# Ranking substitutions in an antibody Fv against Helmi_09130

The target is the UPF0178 protein Helmi_09130 from Heliobacterium modesticaldum.

Target sequence: MKLLIDADACPREVLRTSLELGRRFQVPVWTVASFNHVIASDRHVVVGGAAQETDIKVMNLAEPGDVAVTQDFGLAAMLIGKGVRCLGPSGRLYDAERIDLLLEERELKARFRRGGGRTKGPKKRTAEEDRRFAGALETLLREWNG

Starting Fv, numbered sequentially along each chain: VH: QVQLQESGPGLVKPSETLSLTCTVSGFSIKDDPWHWVRQAPGKGLEWLGVIFNTEVPTYNTPFTSRLTISVDTSKNQFSLKLSSVTAADTAVYYCARNEGGTPNHWGQGTLVTVSS VL: EIVLTQSPDFQSVTPKEKVTITCRASQSLGSLLHWYQQKPDQSPKLLIKHASTLLSGIPSRFSGSGSGTDFTLTINSLEAEDAATYYCQQTVKKRRTFGQGTKLEIK

This is the structural model for those sequences.
Amino acid sequence: MKLLIDADACPREVLRTSLELGRRFQVPVWTVASFNHVIASDRHVVVGGAAQETDIKVMNLAEPGDVAVTQDFGLAAMLIGKGVRCLGPSGRLYDAERIDLLLEERELKARFRRGGGRTKGPKKRTAEEDRRFAGALETLLREWNG
Amino acid sequence: QVQLQESGPGLVKPSETLSLTCTVSGFSIKDDPWHWVRQAPGKGLEWLGVIFNTEVPTYNTPFTSRLTISVDTSKNQFSLKLSSVTAADTAVYYCARNEGGTPNHWGQGTLVTVSS
Amino acid sequence: EIVLTQSPDFQSVTPKEKVTITCRASQSLGSLLHWYQQKPDQSPKLLIKHASTLLSGIPSRFSGSGSGTDFTLTINSLEAEDAATYYCQQTVKKRRTFGQGTKLEIK
């Protein structure tokens, strides 16, 4: 098992926690980022700036039994199909049903904006989200550690 | 090309400490977890433990009081020490690289005999 | 501890026969079960990972199937060089466990 981090737009605290828990549980932490992102992980992979290069690389590196950290619901859906457990930066563990609901919500909001409506922008990250992420990741790692 | 080679004494007296070193070439030892596995003559494979980087190793439960696994990154080596050995610890000892979640790329193994 | 139980412990086989080896787990593994071949006086060799993924360079007569608690290694047309001991192994937990092994000998 390894932790595979989609590091594009990854919150700093999520990355720090992933590296810390990875060391504690002896789990390799691999990070994948676009061209201008450098991270001190166990393996840092830099891809070009094309929109889908990070997703393609994460999919290629992922193996059944891995844990991935990403906020990209499309990527999470593909990883789940490959036997990878996906954890969002808010501490939410995705499953196929939840991913479908989140993708539908995104599409409805996009349709609303095209019709001239306004939606709220992203909320500021909170300390509670950081605690939930850390707790959720630690739970997954404790299950694996036995 | 990754290569692993176990080395150490082939004969150890009862109650003493068995000490083995795995030398890794063609790959940096820092990048992956590393395993020790043993096989008593005519018996099956027995997983002993794993270490990643210089963190605290994970040991198979029966060995937690006797087994020490350590890493020397400057020599690209990792080591096994098993204290208070008995004849039951006679086995071929293998080191292995963790690849894609599984032990793969095994050393050739070294027989250690525990005898008076 | 996850216990892996293989069947049979030993089988005497004839070349060109189809051979089936089973591995049963004490708890669900999903697909995180792997098969190794060990010939006499050799290190173990990984044949199949994640229940069914054949490693590069392994002959196509080898296949794996199963998920959850019941897994099967199949040798479709046995060759003499397939005489070896076969082990299943799980990676669901950090502490790995091996099955007890299945020895195949040529008649």

All structures and binding effects here are model predictions, and experiments might show something different.

## 1. VL V92R

The VL V92R form is predicted to grip the target more tightly than the start, and becomes the parent sequence. In CDR-L3, valine only grazes target W144. Arginine instead lies near target R85, a like charge, while VH P33 loses its packing on target P28. These contacts do not explain the gain.

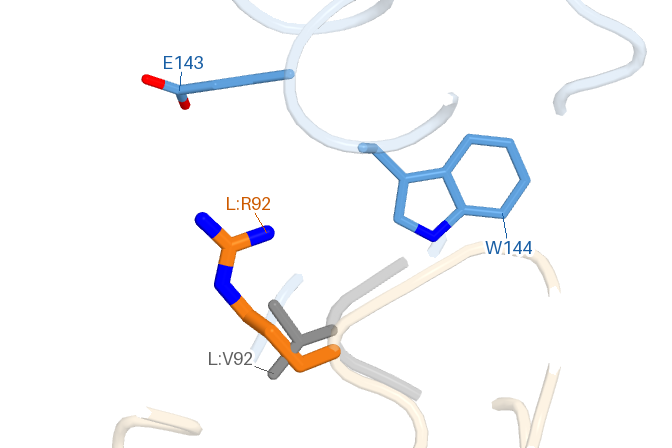
VL V92R, with the old side chain gray, the new one orange, and target E143 and W144 blue. Dashes in these pictures mark polar contacts in a single prediction; the text follows the consensus of the predictions, so the two can differ.

## 2. VH F52I/V56S/G100T

With VH F52I/V56S/G100T, the binder is expected to bind slightly less avidly than the parent sequence. In CDR-H2, VH F52 rests on target P28 and D42, whereas isoleucine shifts to target Q26. VH S56 gains a backbone hydrogen bond to that glutamine, and VH T100 packs against target E63. Losing the ring may outweigh these additions.

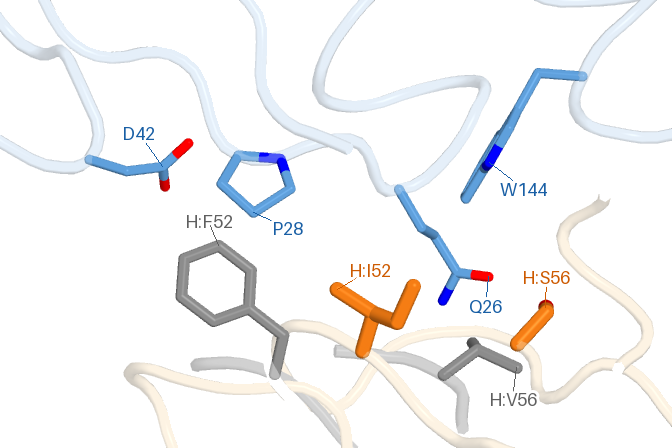
VH F52I/V56S with target Q26, P28, D42 and W144.

## 3. VH F52Y and VL R92K

VH F52Y with VL R92K brings essentially no predicted change, so the parent sequence stays. Tyrosine preserves the packing on target P28 and D42, as a similar ring plausibly would. VL K92 brushes target W144 and lacks arginine's close approach to target R85.

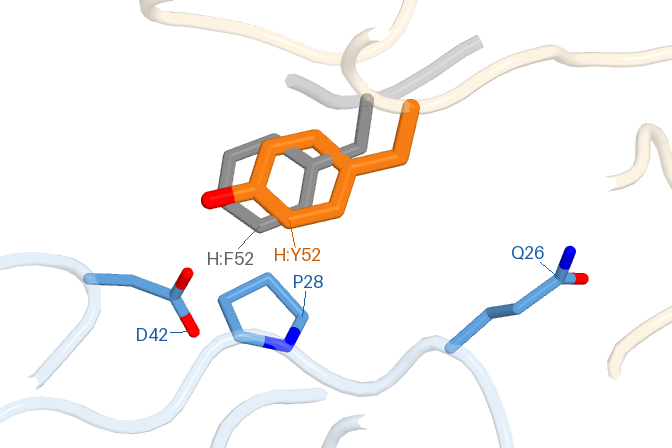
VH F52Y with target Q26, P28 and D42.

## 4. VL K94I

The VL K94I form grips far less tightly in the model. The CDR-L3 lysine packs against target W144 and N145, pairs backbones with the former and hydrogen-bonds to the latter. With isoleucine, no reliable pose emerges. A flexible, polar-tipped side chain may suit this helix end better than a branched hydrophobic one.

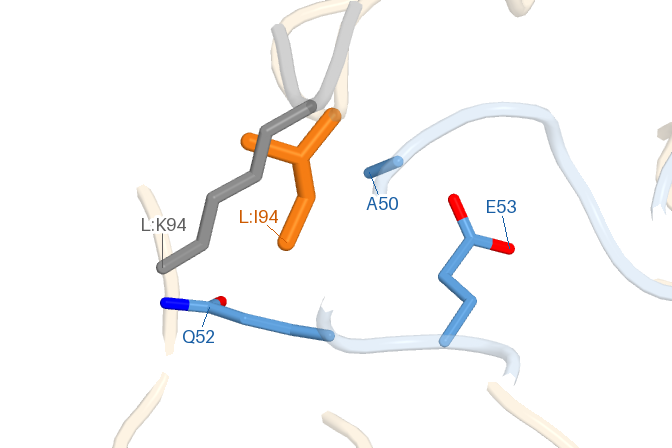
VL K94I, parent overlaid, with target A50, Q52 and E53.

## 5. VH F52K and VL R92V

A binder carrying VH F52K and VL R92V is expected to bind far less avidly, and cannot be placed with confidence. It trades the ring on target P28 and D42 for a charged chain and undoes candidate 1's favorable substitution. Both may contribute.

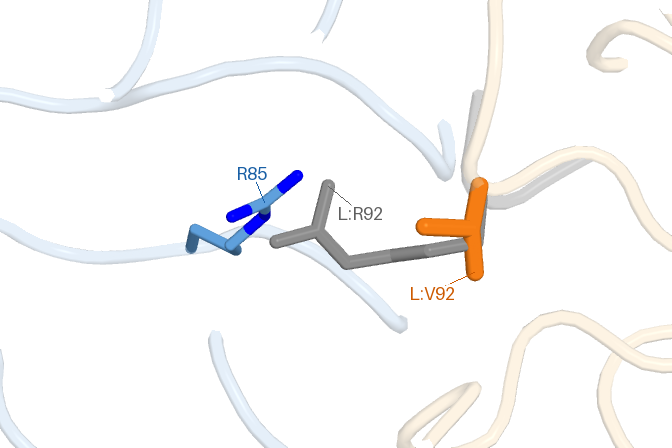
VL R92V, parent overlaid, with target R85.

## 6. VH V56S and VL R92L/K94Q

VH V56S with VL R92L/K94Q is computed to be about level with the parent sequence, which is kept. Serine adds a backbone hydrogen bond to target Q26, and leucine removes the like charge near target R85. Glutamine retains the backbone pairing and packing with target W144, and exchanges the contacts with target N145 for a bond to the backbone of target F25. In this combination, VL position 94 needs no charge.

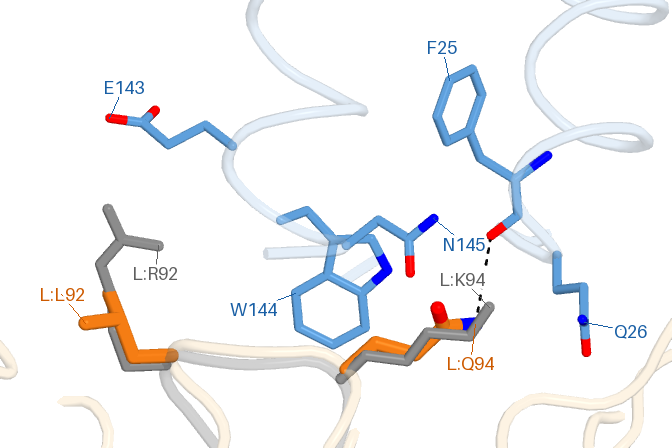
VL R92L/K94Q with target F25, Q26, E143, W144 and N145.

## 7. VH F52H/G100S and VL K94I

The form with VH F52H/G100S and VL K94I is predicted to grip less tightly. Histidine stays on target P28 and hydrogen-bonds to target Q26 and D42, while serine bonds to target E63. VL I94 here keeps the backbone pairing with target W144 but loses the hydrogen bond to target N145. New hydrogen bonds do not guarantee a better candidate.

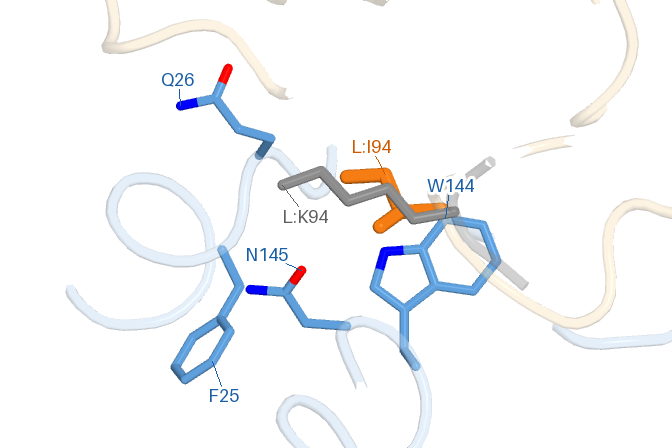
VL K94I with target F25, Q26, W144 and N145.

## 8. VH V56Q/G100H and VL H50L

With VH V56Q/G100H and VL H50L, modelled binding is far less avid. The pose changes: VL position 50, in CDR-L2, leaves target P64 for P28 and W30. VH H100 meets target D42, whereas glycine lay by target E63, and VH Q56 finds no steady partner. The new contacts appear to be a poor trade for the original arrangement.

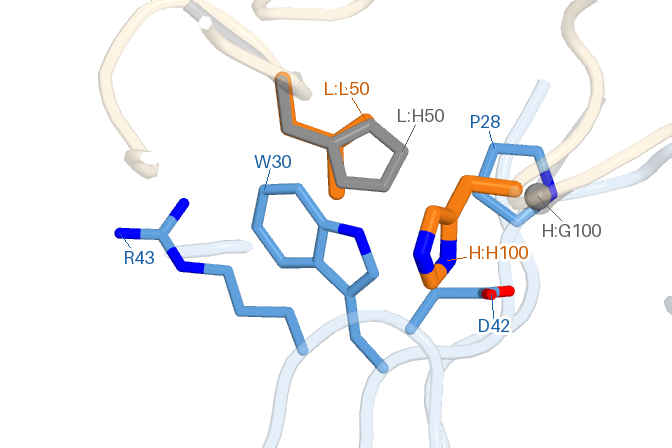
VL H50L and VH G100H, parent overlaid, with target P28, W30, D42 and R43.

## 9. VL T91A/K94I

VL T91A/K94I is a large predicted regression, with no dependable pose. VL T91 only skims target W144, whereas VL K94 packs and bonds there. Since VL K94I does similar damage alone, alanine evidently offers no rescue, though its own effect is unknown.

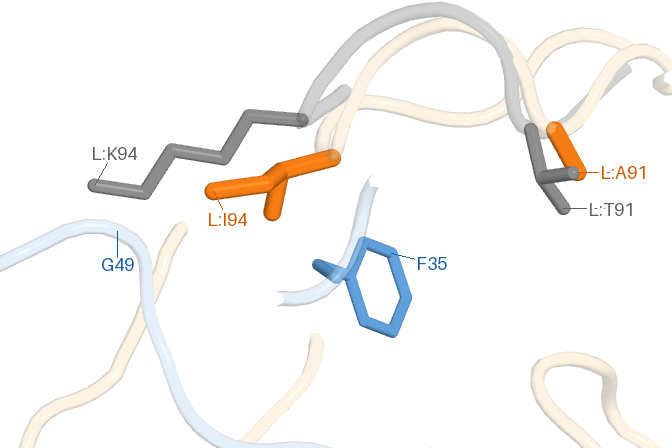
VL T91A/K94I, parent overlaid, with target F35 and G49.

## 10. VL H50I

The VL H50I form is computed to grip far less tightly. Histidine lies against target P64, and with isoleucine the binder's placement becomes uncertain. Flat rings often stack well on proline, which may be why neither isoleucine here nor leucine in candidate 8 preserves that fit.

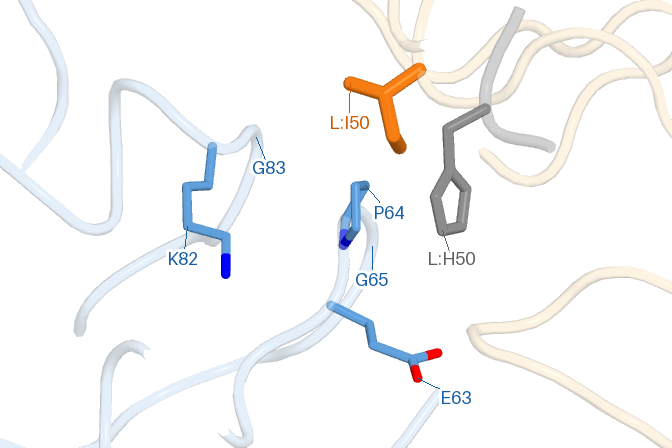
VL H50I with target E63, P64, G65, K82 and G83.

## 11. VH V56S/G101S

The binder with VH V56S/G101S is expected to bind far more avidly, and becomes the parent sequence. In CDR-H3, VH G101 has no steady contact, but serine hydrogen-bonds to target E63 through both backbone and side chain, a good match for a carboxylate. VH S56 turns a light touch on target Q26 into a backbone bond, while VH P33 and F52 gain packing on target P28 and V27, respectively. VH V56S appears in earlier combinations without a net gain, which points toward VH G101S, although neither is tested alone.

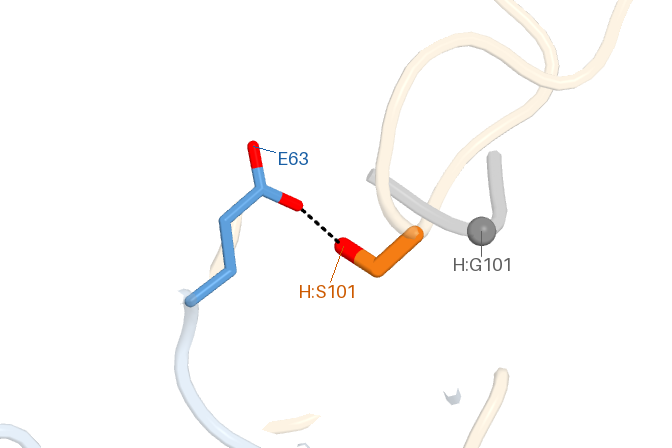
VH G101S with target E63.

## 12. VH P33Q/N104D

VH P33Q/N104D makes no appreciable difference to predicted binding and is not carried forward. In CDR-H1, glutamine packs on target P28 as proline does, and neither residue at VH position 104 steadily contacts the target. VH E55 gains a salt bridge to target R23, perhaps offset as VL K94 and R95 lose bonds to the target backbone.

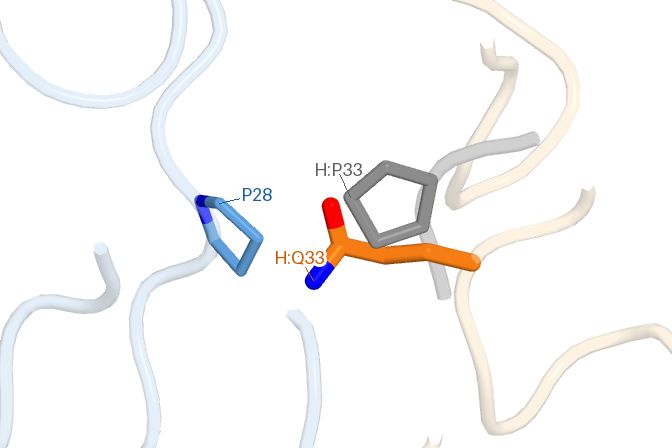
VH P33Q with target P28.

## 13. VH F52I

The VH F52I form has a weaker predicted grip. Phenylalanine now spans target Q26, V27, P28 and D42, while isoleucine reaches only P28. Neighboring CDR-H2 residues gain contacts with target R23 and Q26 without making up the loss. This isolated substitution suggests that the ring's breadth matters.

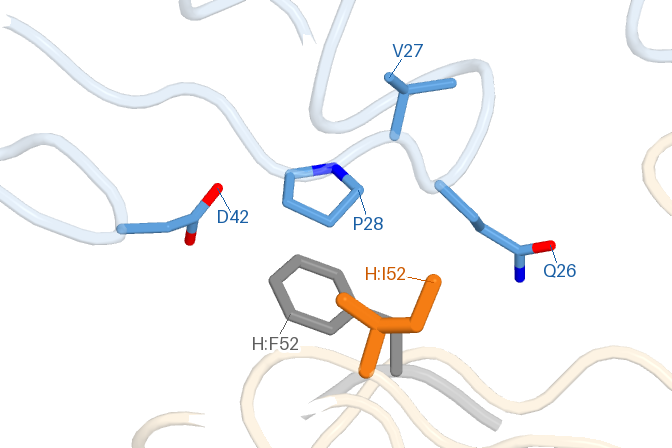
VH F52I with target Q26, V27, P28 and D42.

## 14. VH F52I/G100T and VL G30D

With VH F52I/G100T and VL G30D, the binder is expected to bind less avidly. Isoleucine gives up target V27 and D42, and VH S101 loses its backbone bond to target E63. Threonine, like glycine, hardly reaches that glutamate, and VL D30 adds only a glancing contact with target R85. VH F52I alone could account for the decline.

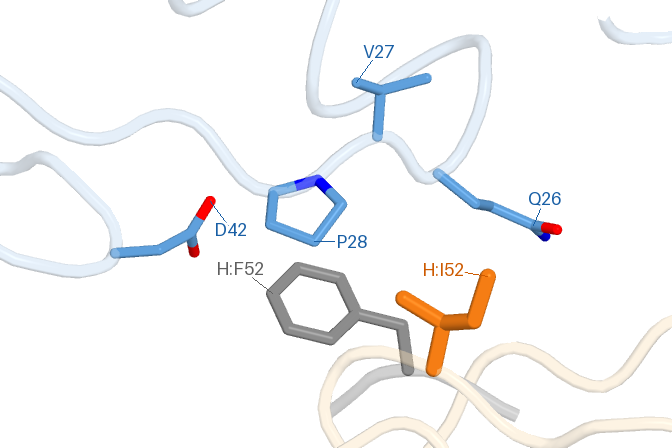
VH F52I beside target Q26, V27, P28 and D42.

## 15. VH F52D/S56N and VL K94M

VH F52D/S56N with VL K94M is a large computed regression. Aspartate loses the ring's packing and may be repelled by target D42. Asparagine drops the backbone bond to target Q26, and methionine holds target W144 but releases F25 and N145. VH S101 also loses a bond to target E63, so no single cause can be assigned.

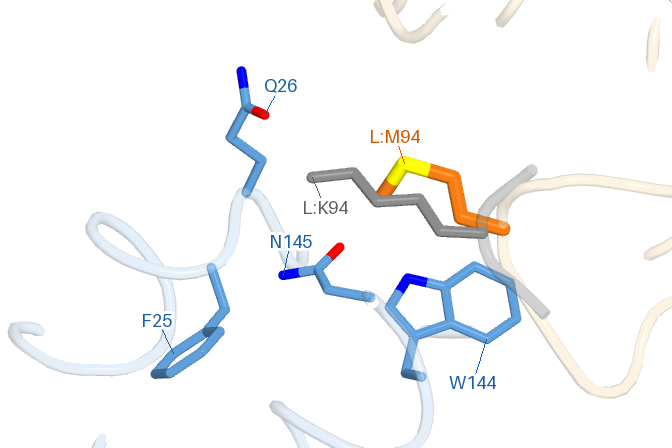
VL K94M with target F25, Q26, W144 and N145.

## 16. VH P33Q/E55G/G100T

The VH P33Q/E55G/G100T form is predicted to grip slightly more tightly, and becomes the parent sequence. Glutamine maintains the packing on target P28, glycine gives up most of glutamate's contact with target Q26, and threonine leaves the faint touch on target E63 unchanged. VH S101 loses its backbone bond there. The contacts offer no clear reason for this small gain.

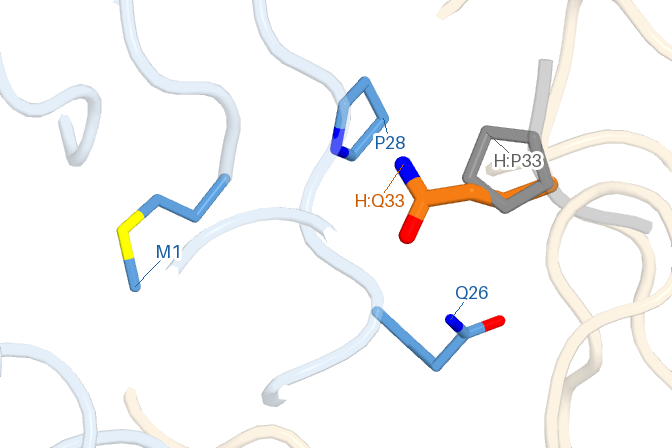
VH P33Q with target M1, Q26 and P28.

## The final design

Candidate 16 is the best overall, with predicted binding far better than the start. It carries VH P33Q/E55G/V56S/G100T/G101S and VL V92R.

Final sequence: VH: QVQLQESGPGLVKPSETLSLTCTVSGFSIKDDQWHWVRQAPGKGLEWLGVIFNTGSPTYNTPFTSRLTISVDTSKNQFSLKLSSVTAADTAVYYCARNETSTPNHWGQGTLVTVSS VL: EIVLTQSPDFQSVTPKEKVTITCRASQSLGSLLHWYQQKPDQSPKLLIKHASTLLSGIPSRFSGSGSGTDFTLTINSLEAEDAATYYCQQTRKKRRTFGQGTKLEIK

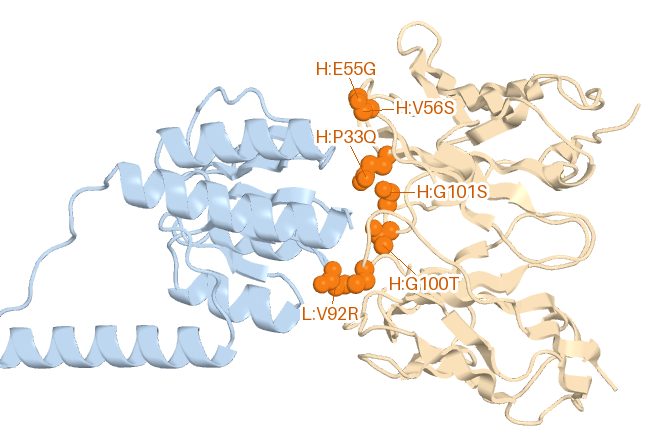
The final complex, with the target pale blue, the binder pale orange and side chains that differ from the start as orange spheres.

## What this target wants

The predictions favor a broad aromatic ring at VH 52, covering target Q26, V27, P28 and D42. Phenylalanine serves, and tyrosine appears tolerated. Isoleucine is worse, as are the combinations containing histidine, lysine or aspartate. Nearby, VH 33 accepts proline or glutamine.

At the target's E63 to G65 loop, they favor keeping the VL H50 ring, supported by VL L32 packing and a VL K49 salt bridge. They also favor serines at VH 101 and 56 together, although their hydrogen bonds to target E63 and Q26 are not prominent in the final model.

At the target's last helix, they favor a long polar side chain at VL 94, lysine or possibly glutamine, with VL K93 and R95 bonding to the target backbone. Arginine beats valine at VL 92 and ultimately forms a salt bridge with target E143, though lysine and leucine are tolerated in combinations. The single substitutions most strongly disfavored are isoleucine at VL 50 and at VL 94.